# Tuning a minibinder for Paenibacillus thioredoxin

The target is a thioredoxin from Paenibacillus, a member of a family of small proteins that use a pair of cysteines to reduce disulfide bonds.

Target sequence: MPIVELTDATFEEHIRKHPIVLVEFWAPWCKPCTAMTPVMEQLAAEAGGRASIAACNADVNFVAAVRYQLQGIPSLMVFKEGREFARKVGTQPLSVLLGMIESAHEADF

The starting design, a helical minibinder of 94 residues: DILRIIYAILLFIQLFIRKAENDGEGPLSAEQFRERMKSAIDMIVEKFGLSPEEKREAERISEELIEEVVRGASSHAEQAERVLRLMRAVRRLQ

Computed backbone of the complex, before any changes:
């Protein structure tokens, strides 16, 4: 499944429409973000049916970055039912991201 | 709301530092930050719907934050650390 590109205009609607969304906040010049490219592609292939996998370019979509008070890039955030469930700052391995999605599935709201 | 304006400015400063580091530039001077901040302020004004008076306040705040980040800093790491310290301070006020 393709990675969904989120913008300031589409961000809030998308996290409301989908039960679980994992978002990578990134920028084109971010060298550590380059390492996340294959991880995010594999995550979308393995977990795309269990969560919406998305990316948001913080360089141009700063309203979302401000709303969620990012402290660095890359940042990986999981939203459950429109609310932030968990976040990790910096590059993360696939197993951590899969675990975040599983934890969101197991939580009751 | 003044805190979201402050945080937006800090986020842009952080992004400018990281981009400069990635591009092989040295740590940015106050003038270099001000130049890049002009378009960032315009985006903040447009996206947050700031009044002319709020725009002037955002400009004043940006100059103060730039000076805090630049003063005596000799590396991207020092500038980035100052931004993070300021961001943490803003988060505590919420």
């Amino acid at each position: 499944m393709p990675i969904v590109e989120l913008t300031d205009a589409t961000f809030e609607e998308h996290i409301r429409k989908h039960p679980i969304v994992l978002v990578e906040f990134w920028a084109p010049w971010c060298k550590p973000c380059t390492a996340m490219t294959p991880v995010m592609e594999q995550l979308a292939a393995e977990a795309g049916g269990r969560a919406s996998i998305a990316a948001c370019n913080a360089d141009v979509n700063f309203v979302a970055a401000v709303r969620y008070q990012l402290q660095g890039i890359p940042s990986l955030m999981v939203f459950k039912e429109g609310r932030e469930f968990a976040r990790k700052v910096g590059t993360q391995p696939l197993s951590v991201l899969l675990g975040m999605i599983e934890s969101a599935h197991e939580a009751d709201f | 709301d003044i805190l979201r304006i402050i945080y937006a400015i800090l986020l842009f400063i952080q992004l400018f530092i990281r981009k400069a580091e990635n591009d092989g530039e040295g740590p940015l001077s106050a003038e270099q930050f001000r130049e890049r901040m002009k378009s960032a302020i315009d985006m903040i004004v447009e996206k947050f719907g700031l009044s002319p008076e709020e725009k002037r306040e955002a400009e004043r705040i940006s100059e103060e934050l730039i000076e805090e980040v630049v003063r005596g800093a000799s590396s991207h790491a020092e500038q980035a650390e100052r931004v993070l310290r300021l961001m943490r301070a803003v988060r505590r006020l919420q």

The site on the target includes the active-site stretch from Trp29 to Pro32, a loop from Ala58 to Val60, a helix carrying Phe62, Val63, Ala65 and Val66, and a loop from Gln69 to Ile73.

All structures and binding effects here are model predictions, not experimental results. Each trial substitutes residues in the binder and is compared with the current lead, the best design up to that point.

## Trial 1: Ile44→Lys

Ile44, in the binder's second helix, rests against the target's Phe62. With lysine in its place, the design ranks far worse than the start and has no reliable predicted pose. The likely problem is a charged group where the aromatic ring had a nonpolar partner.

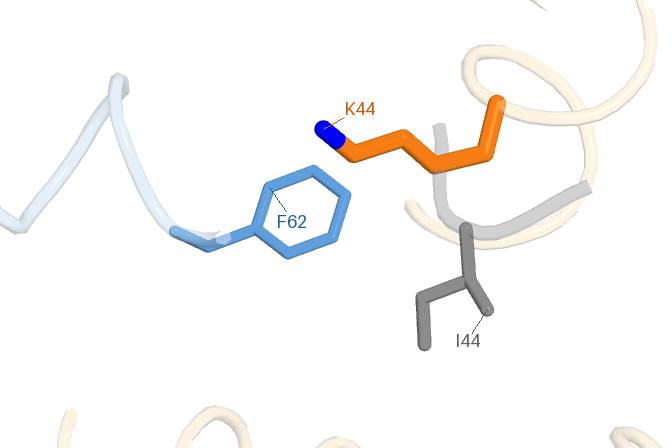
Ile44→Lys overlaid on the earlier pose near target Phe62, with the old side chain gray, the new one orange and the target blue. Each close-up shows one of several predicted models, with close polar atoms joined by dashes; the description keeps to bonds found in a majority of the models.

## Trial 2: Lys19→Glu and Ile44→Val

This trial reverses the charge of Lys19, a first-helix residue with no consistent target contact, and shortens Ile44, which meets target Phe62. Predicted binding is greatly reduced, and the binder's placement becomes uncertain. Valine may cover the ring less well, but the charge reversal could equally be responsible.

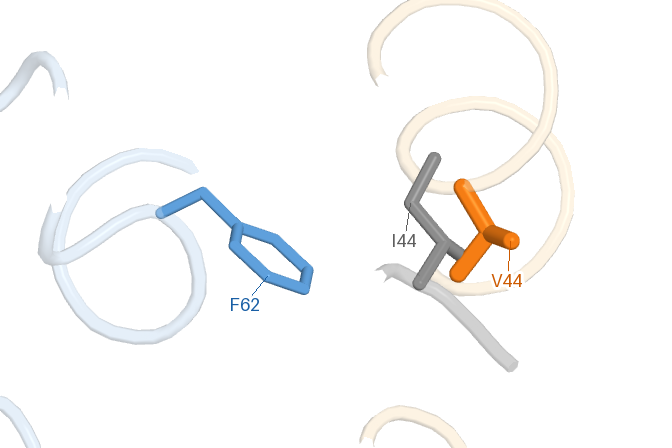
Ile44→Val beside target Phe62.

## Trial 3: Leu15→His

Leu15, in the first helix, lies against the target's Trp29. Histidine here is expected to hurt badly. No dependable complex emerges, but a polar ring is plausibly a poor replacement for leucine against the tryptophan's largely nonpolar surface.

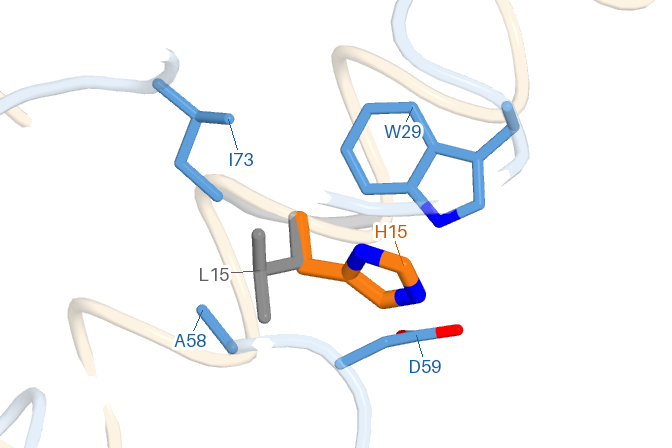
Leu15→His overlaid on the earlier pose, with target Trp29, Ala58, Asp59 and Ile73.

## Trial 4: Tyr7→Glu

Tyr7, early in the first helix, leans on target Val66 and Gln69 and hydrogen-bonds to the backbone of Gln69 and Leu70. Glutamate is predicted to weaken binding severely, leaving the pose unresolved. It probably offers neither the ring's packing surface nor the hydroxyl's ability to donate a hydrogen bond.

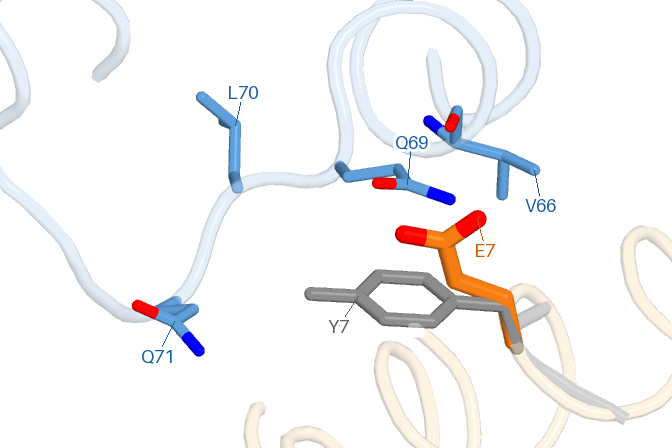
Tyr7→Glu overlaid on the earlier pose, with target Val66, Gln69, Leu70 and Gln71.

## Trial 5: Ala8→Leu

The binder's next residue, Ala8, only grazes target Val66. The leucine variant ranks far worse and cannot be placed with confidence. A light contact need not mean spare room, and leucine may crowd the interface.

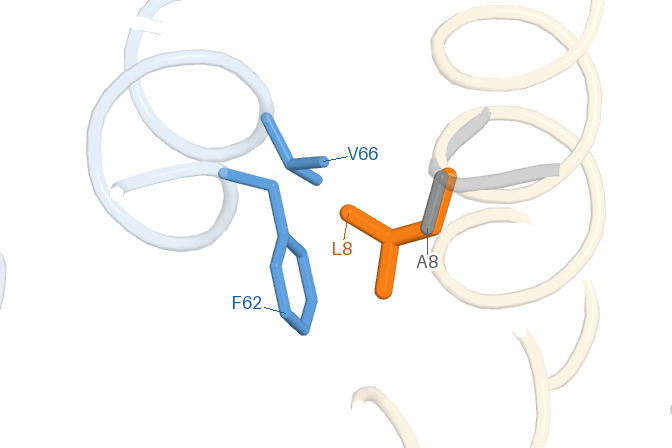
Ala8→Leu overlaid on the earlier pose, with target Phe62 and Val66.

## Trial 6: Lys19→Leu

Lys19, which has no regular partner on the target, now changes alone, to leucine. This is predicted to impair binding greatly, and no clear pose remains. The contacts do not explain the loss, though the lysine's charge might complement the target's nearby Asp59.

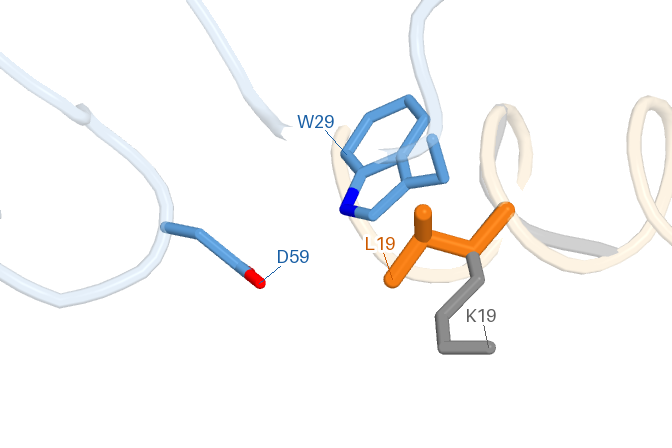
Lys19→Leu overlaid on the earlier pose, with target Trp29 and Asp59.

## Trial 7: Tyr7→His

Histidine replaces the tyrosine that touches target Val66 and bonds to the backbone of Gln69 and Leu70. Predicted binding is sharply reduced, with no trustworthy pose. Histidine is aromatic but shorter, so this result and the glutamate one suggest that tyrosine's reach and hydroxyl matter.

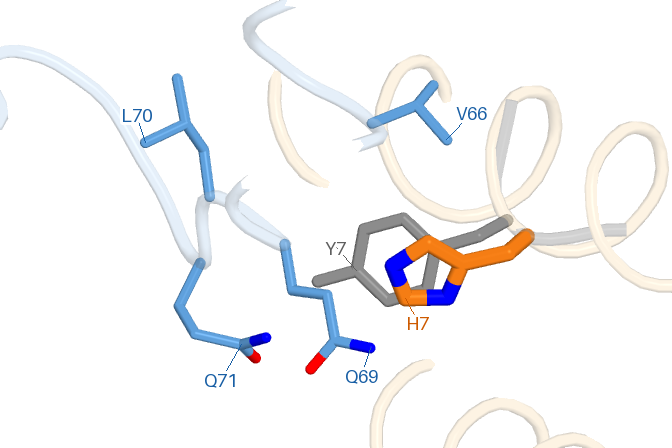
Tyr7→His with target Val66, Gln69, Leu70 and Gln71.

## Trial 8: Met43→Arg

Met43, in the second helix, sits against target Phe62. With arginine there, the design ranks far better and becomes the current lead.

Arg43 keeps the Phe62 contact and adds hydrogen bonds to the backbone of target Asp59 and Val60. Its long stem can probably do methionine's job while its guanidinium tip donates to the loop's carbonyl oxygens. Elsewhere, the backbone of binder Asn22 gains a hydrogen bond to target Lys31, and binder Lys47 loses a salt bridge to target Asp8.

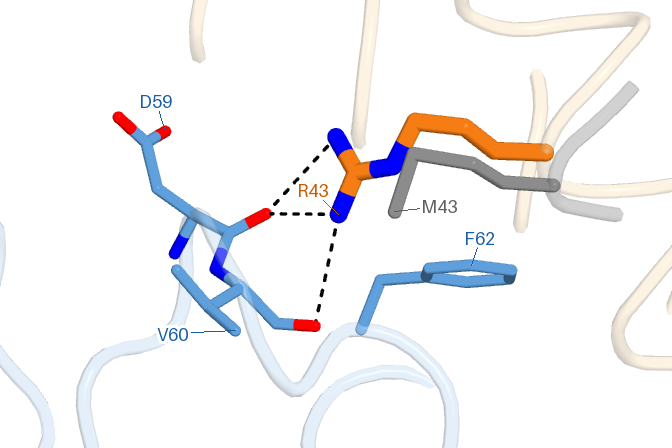
Met43→Arg with target Asp59, Val60 and Phe62.

## Trial 9: Ala8→Leu and Arg18→Val

Both substitutions fall in the first helix, where Ala8 brushes target Val66 and Arg18 lies along target Trp29. Together they are expected to hurt greatly, and the pose becomes uncertain. Ala8→Leu alone is already very damaging in the starting design, so this says little about valine at position 18.

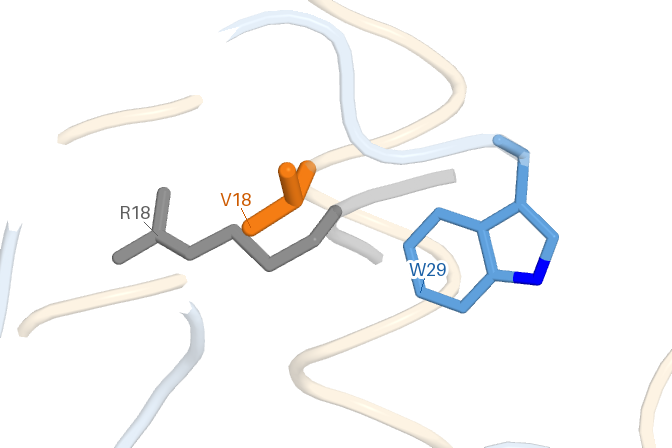
Arg18→Val beside target Trp29.

## Trial 10: Arg4→Ile

Arg4, near the binder's N-terminus, scarcely reaches target Val66. With isoleucine, predicted binding is essentially unchanged, and the current lead keeps its arginine. Ile4 makes the same glancing contact, suggesting a position too peripheral to matter much.

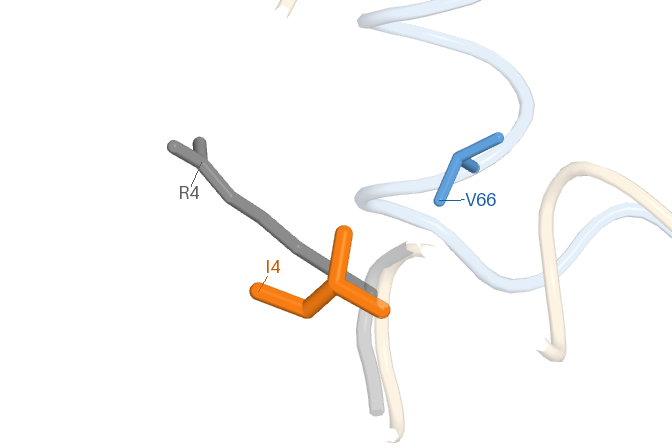
Arg4→Ile beside target Val66.

## Trial 11: Asp23→Glu and Glu63→Asp

Neither the binder's Asp23, in the first helix, nor its Glu63, in the third, contacts the target consistently. Exchanging these acidic side chains is predicted to strengthen binding, and both substitutions enter the current lead.

Glu23 just reaches target Trp29, while Asp63 still has no steady partner. Binder Asn22 gains a hydrogen bond to the backbone of target Lys31. That bond may explain the improvement, but neither substitution can be credited separately.

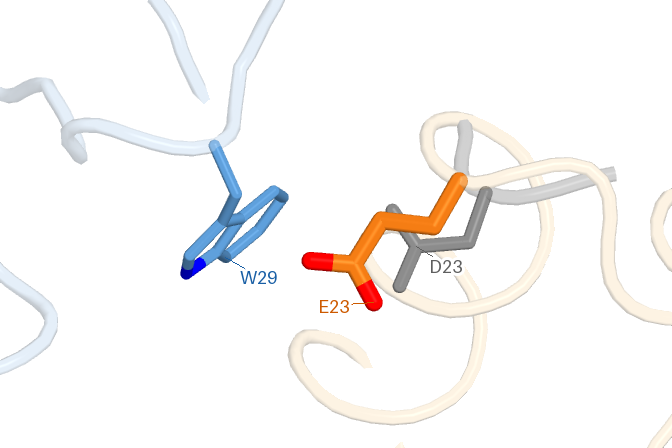
Asp23→Glu beside target Trp29.

## Trial 12: Arg43→Lys and Gln94→Asn

Arg43 touches target Phe62 and bonds to the backbone of Asp59 and Val60, while Gln94, the binder's last residue, hydrogen-bonds to target Gln69. Replacing each with a shorter relative gives a design that ranks far worse.

Lys43 keeps the ring contact but loses the backbone bonds, and Asn94 only skims Gln69. Binder Asn22 also loses its bond to the backbone of target Lys31. The blame cannot be divided, but keeping charge and polarity seems insufficient when hydrogen bonds depend on length and geometry.

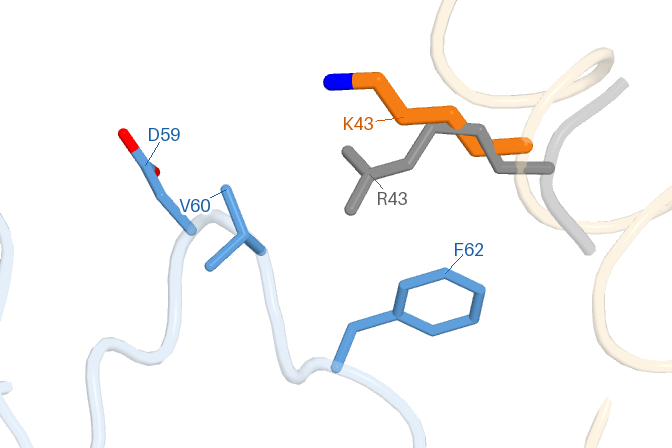
Arg43→Lys with target Asp59, Val60 and Phe62.

## Trial 13: Arg18→Gln

Arg18, which rests on target Trp29, becomes glutamine. Predicted binding is improved, making this variant the current lead. Gln18 stays against Trp29 and adds a hydrogen bond to the backbone of target Ile73. Its amide can both donate and accept, and appears to sit at a suitable distance from that loop.

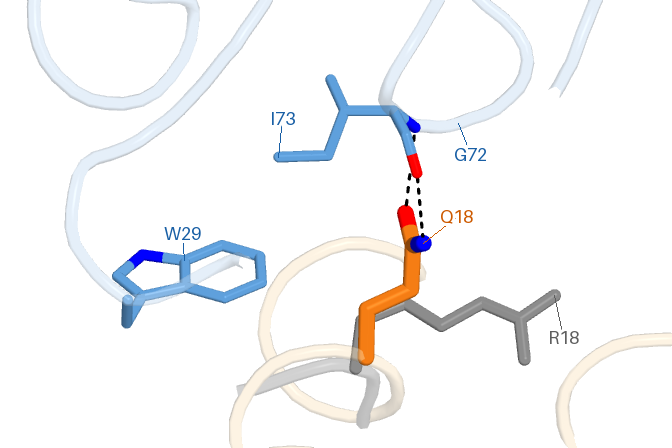
Arg18→Gln with target Trp29, Gly72 and Ile73.

## Trial 14: Leu15→Phe

In the current lead, Leu15 nestles against target Trp29 and Ile73. Phenylalanine here is predicted to weaken binding.

Phe15 retains those partners and also reaches target Ala58. However, binder Asn22 trades its packing against Trp29 and its bond to the Lys31 backbone for a bond to the Trp29 backbone. The larger ring may disturb its neighbors more than its added contact is worth.

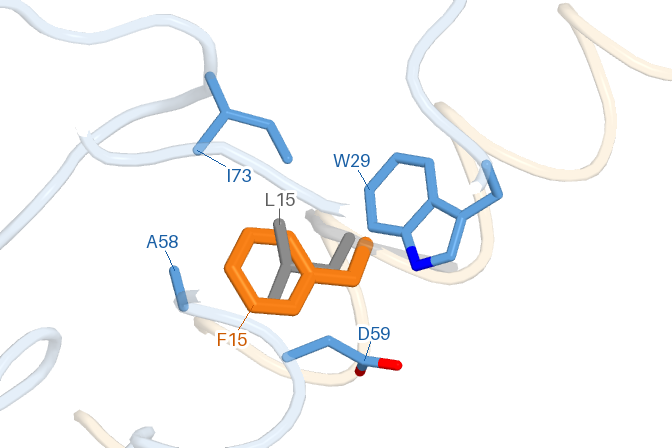
Leu15→Phe with target Trp29, Ala58, Asp59 and Ile73.

## Trial 15: Ala8→Met

Ala8, still in faint contact with target Val66, becomes methionine. The design ranks worse. Met8 makes fuller contact with Val66, but binder Ile44 and Phe48 lose their packing against target Phe62. As with leucine, bulk at this position probably interferes with the surrounding fit.

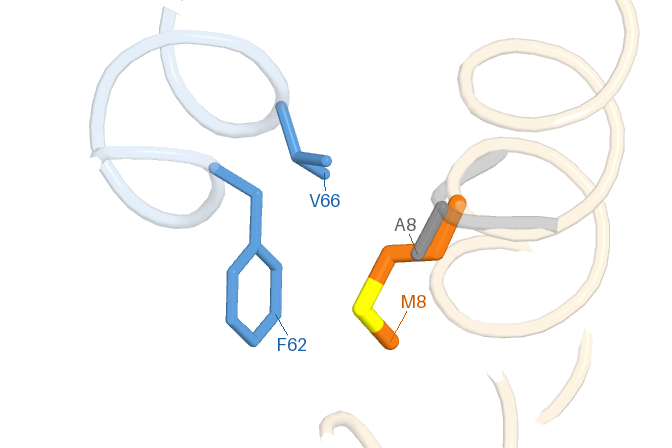
Ala8→Met with target Phe62 and Val66.

## Trial 16: Gln18→Tyr

Gln18 touches target Trp29 and bonds to the backbone of Ile73. Substituting tyrosine is predicted to impair binding severely.

Tyr18 still meets Trp29, but the Ile73 bond disappears. Binder Gln14 also loses a hydrogen bond to the backbone of target Gln71, and binder Asn22 comes off Trp29. A new contact between binder Leu11 and target Phe62 does not compensate. The bulky ring likely displaces the helix from its backbone partners.

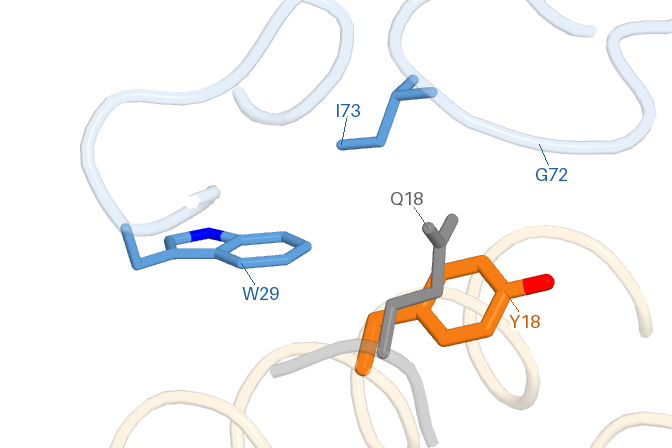
Gln18→Tyr with target Trp29, Gly72 and Ile73.

## Trial 17: Lys19→Arg

Lys19 lies against target Trp29 in the current lead. The arginine variant ranks about the same, so lysine stays. Arg19 keeps that contact, and set beside the leucine result, this suggests that the position prefers a long, positively charged side chain.

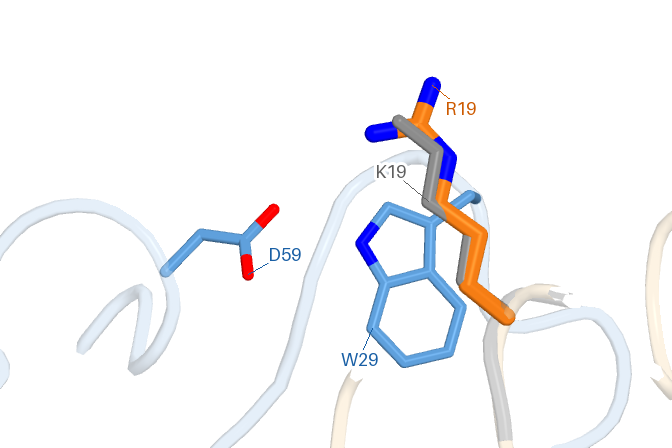
Lys19→Arg with target Trp29 and Asp59.

## Trial 18: Ala8→Asp and Gln14→Leu

In the first helix, Ala8 grazes target Val66 and Gln14 bonds to the backbone of target Gln71. With aspartate and leucine in their places, predicted binding is greatly reduced and no reliable pose emerges. Aspartate would put a charge beside a nonpolar patch, and leucine's side chain cannot form hydrogen bonds, so either could be responsible.

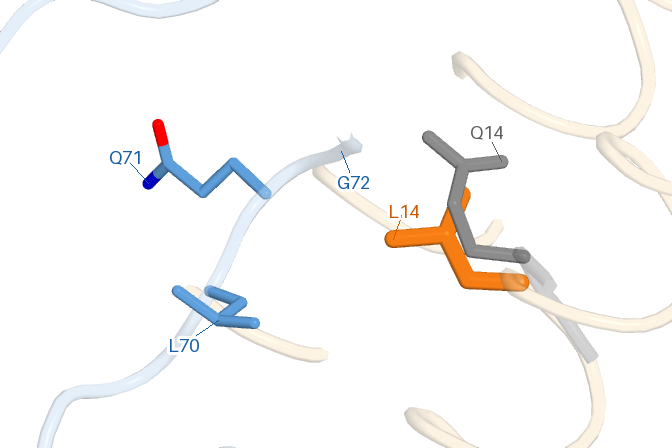
Gln14→Leu with target Leu70, Gln71 and Gly72.

## The final design

The best design is the one from trial 13, carrying Arg18→Gln, Asp23→Glu, Met43→Arg and Glu63→Asp. It ranks far better than the start, and its interface is predicted with confidence.

Final sequence: DILRIIYAILLFIQLFIQKAENEGEGPLSAEQFRERMKSAIDRIVEKFGLSPEEKREAERISDELIEEVVRGASSHAEQAERVLRLMRAVRRLQ

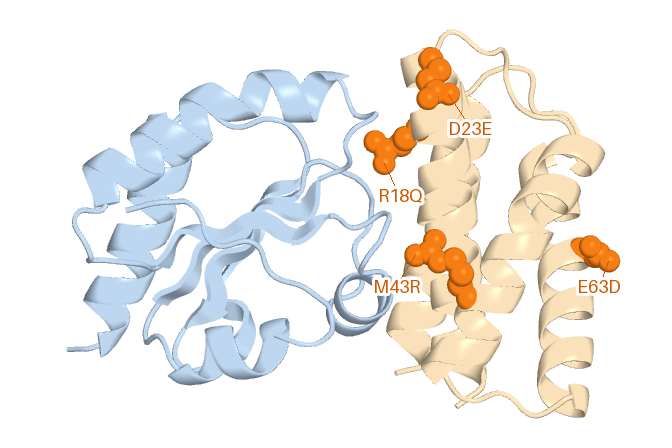
The final complex, with the target pale blue, the binder pale orange and the side chains that differ from the start as orange spheres.

## What this target wants from a binder

The predictions favor snug nonpolar packing on the target's helix and around its active-site tryptophan. Binder Phe12, Ile44, Lys47 and Phe48 gather around target Phe62, while binder Leu11 covers target Ala65, Val66 and Leu70. Against target Trp29, leucine suits position 15 better than either ring tried, and lysine or arginine suits position 19.

They also favor side chains shaped to hydrogen-bond with the target's backbone. From binder to target, Tyr7 reaches Gln69 and Leu70, Gln14 reaches Gln71, Gln18 reaches Ile73, Asn22 reaches Lys31, and Arg43 reaches Asp59 and Val60. The single substitutions that improve predicted binding, at positions 43 and 18, each add such bonding while preserving contact with an aromatic ring. At the binder's C-terminal end, Arg91 and Gln94 hydrogen-bond to target Gln69.

The predictions argue against bulk at binder position 8, rings at 15 and 18, lysine at 44, leucine at 19 and shorter replacements for Tyr7. On this surface, a larger side chain that gains a contact can still rank worse when its neighbors lose theirs.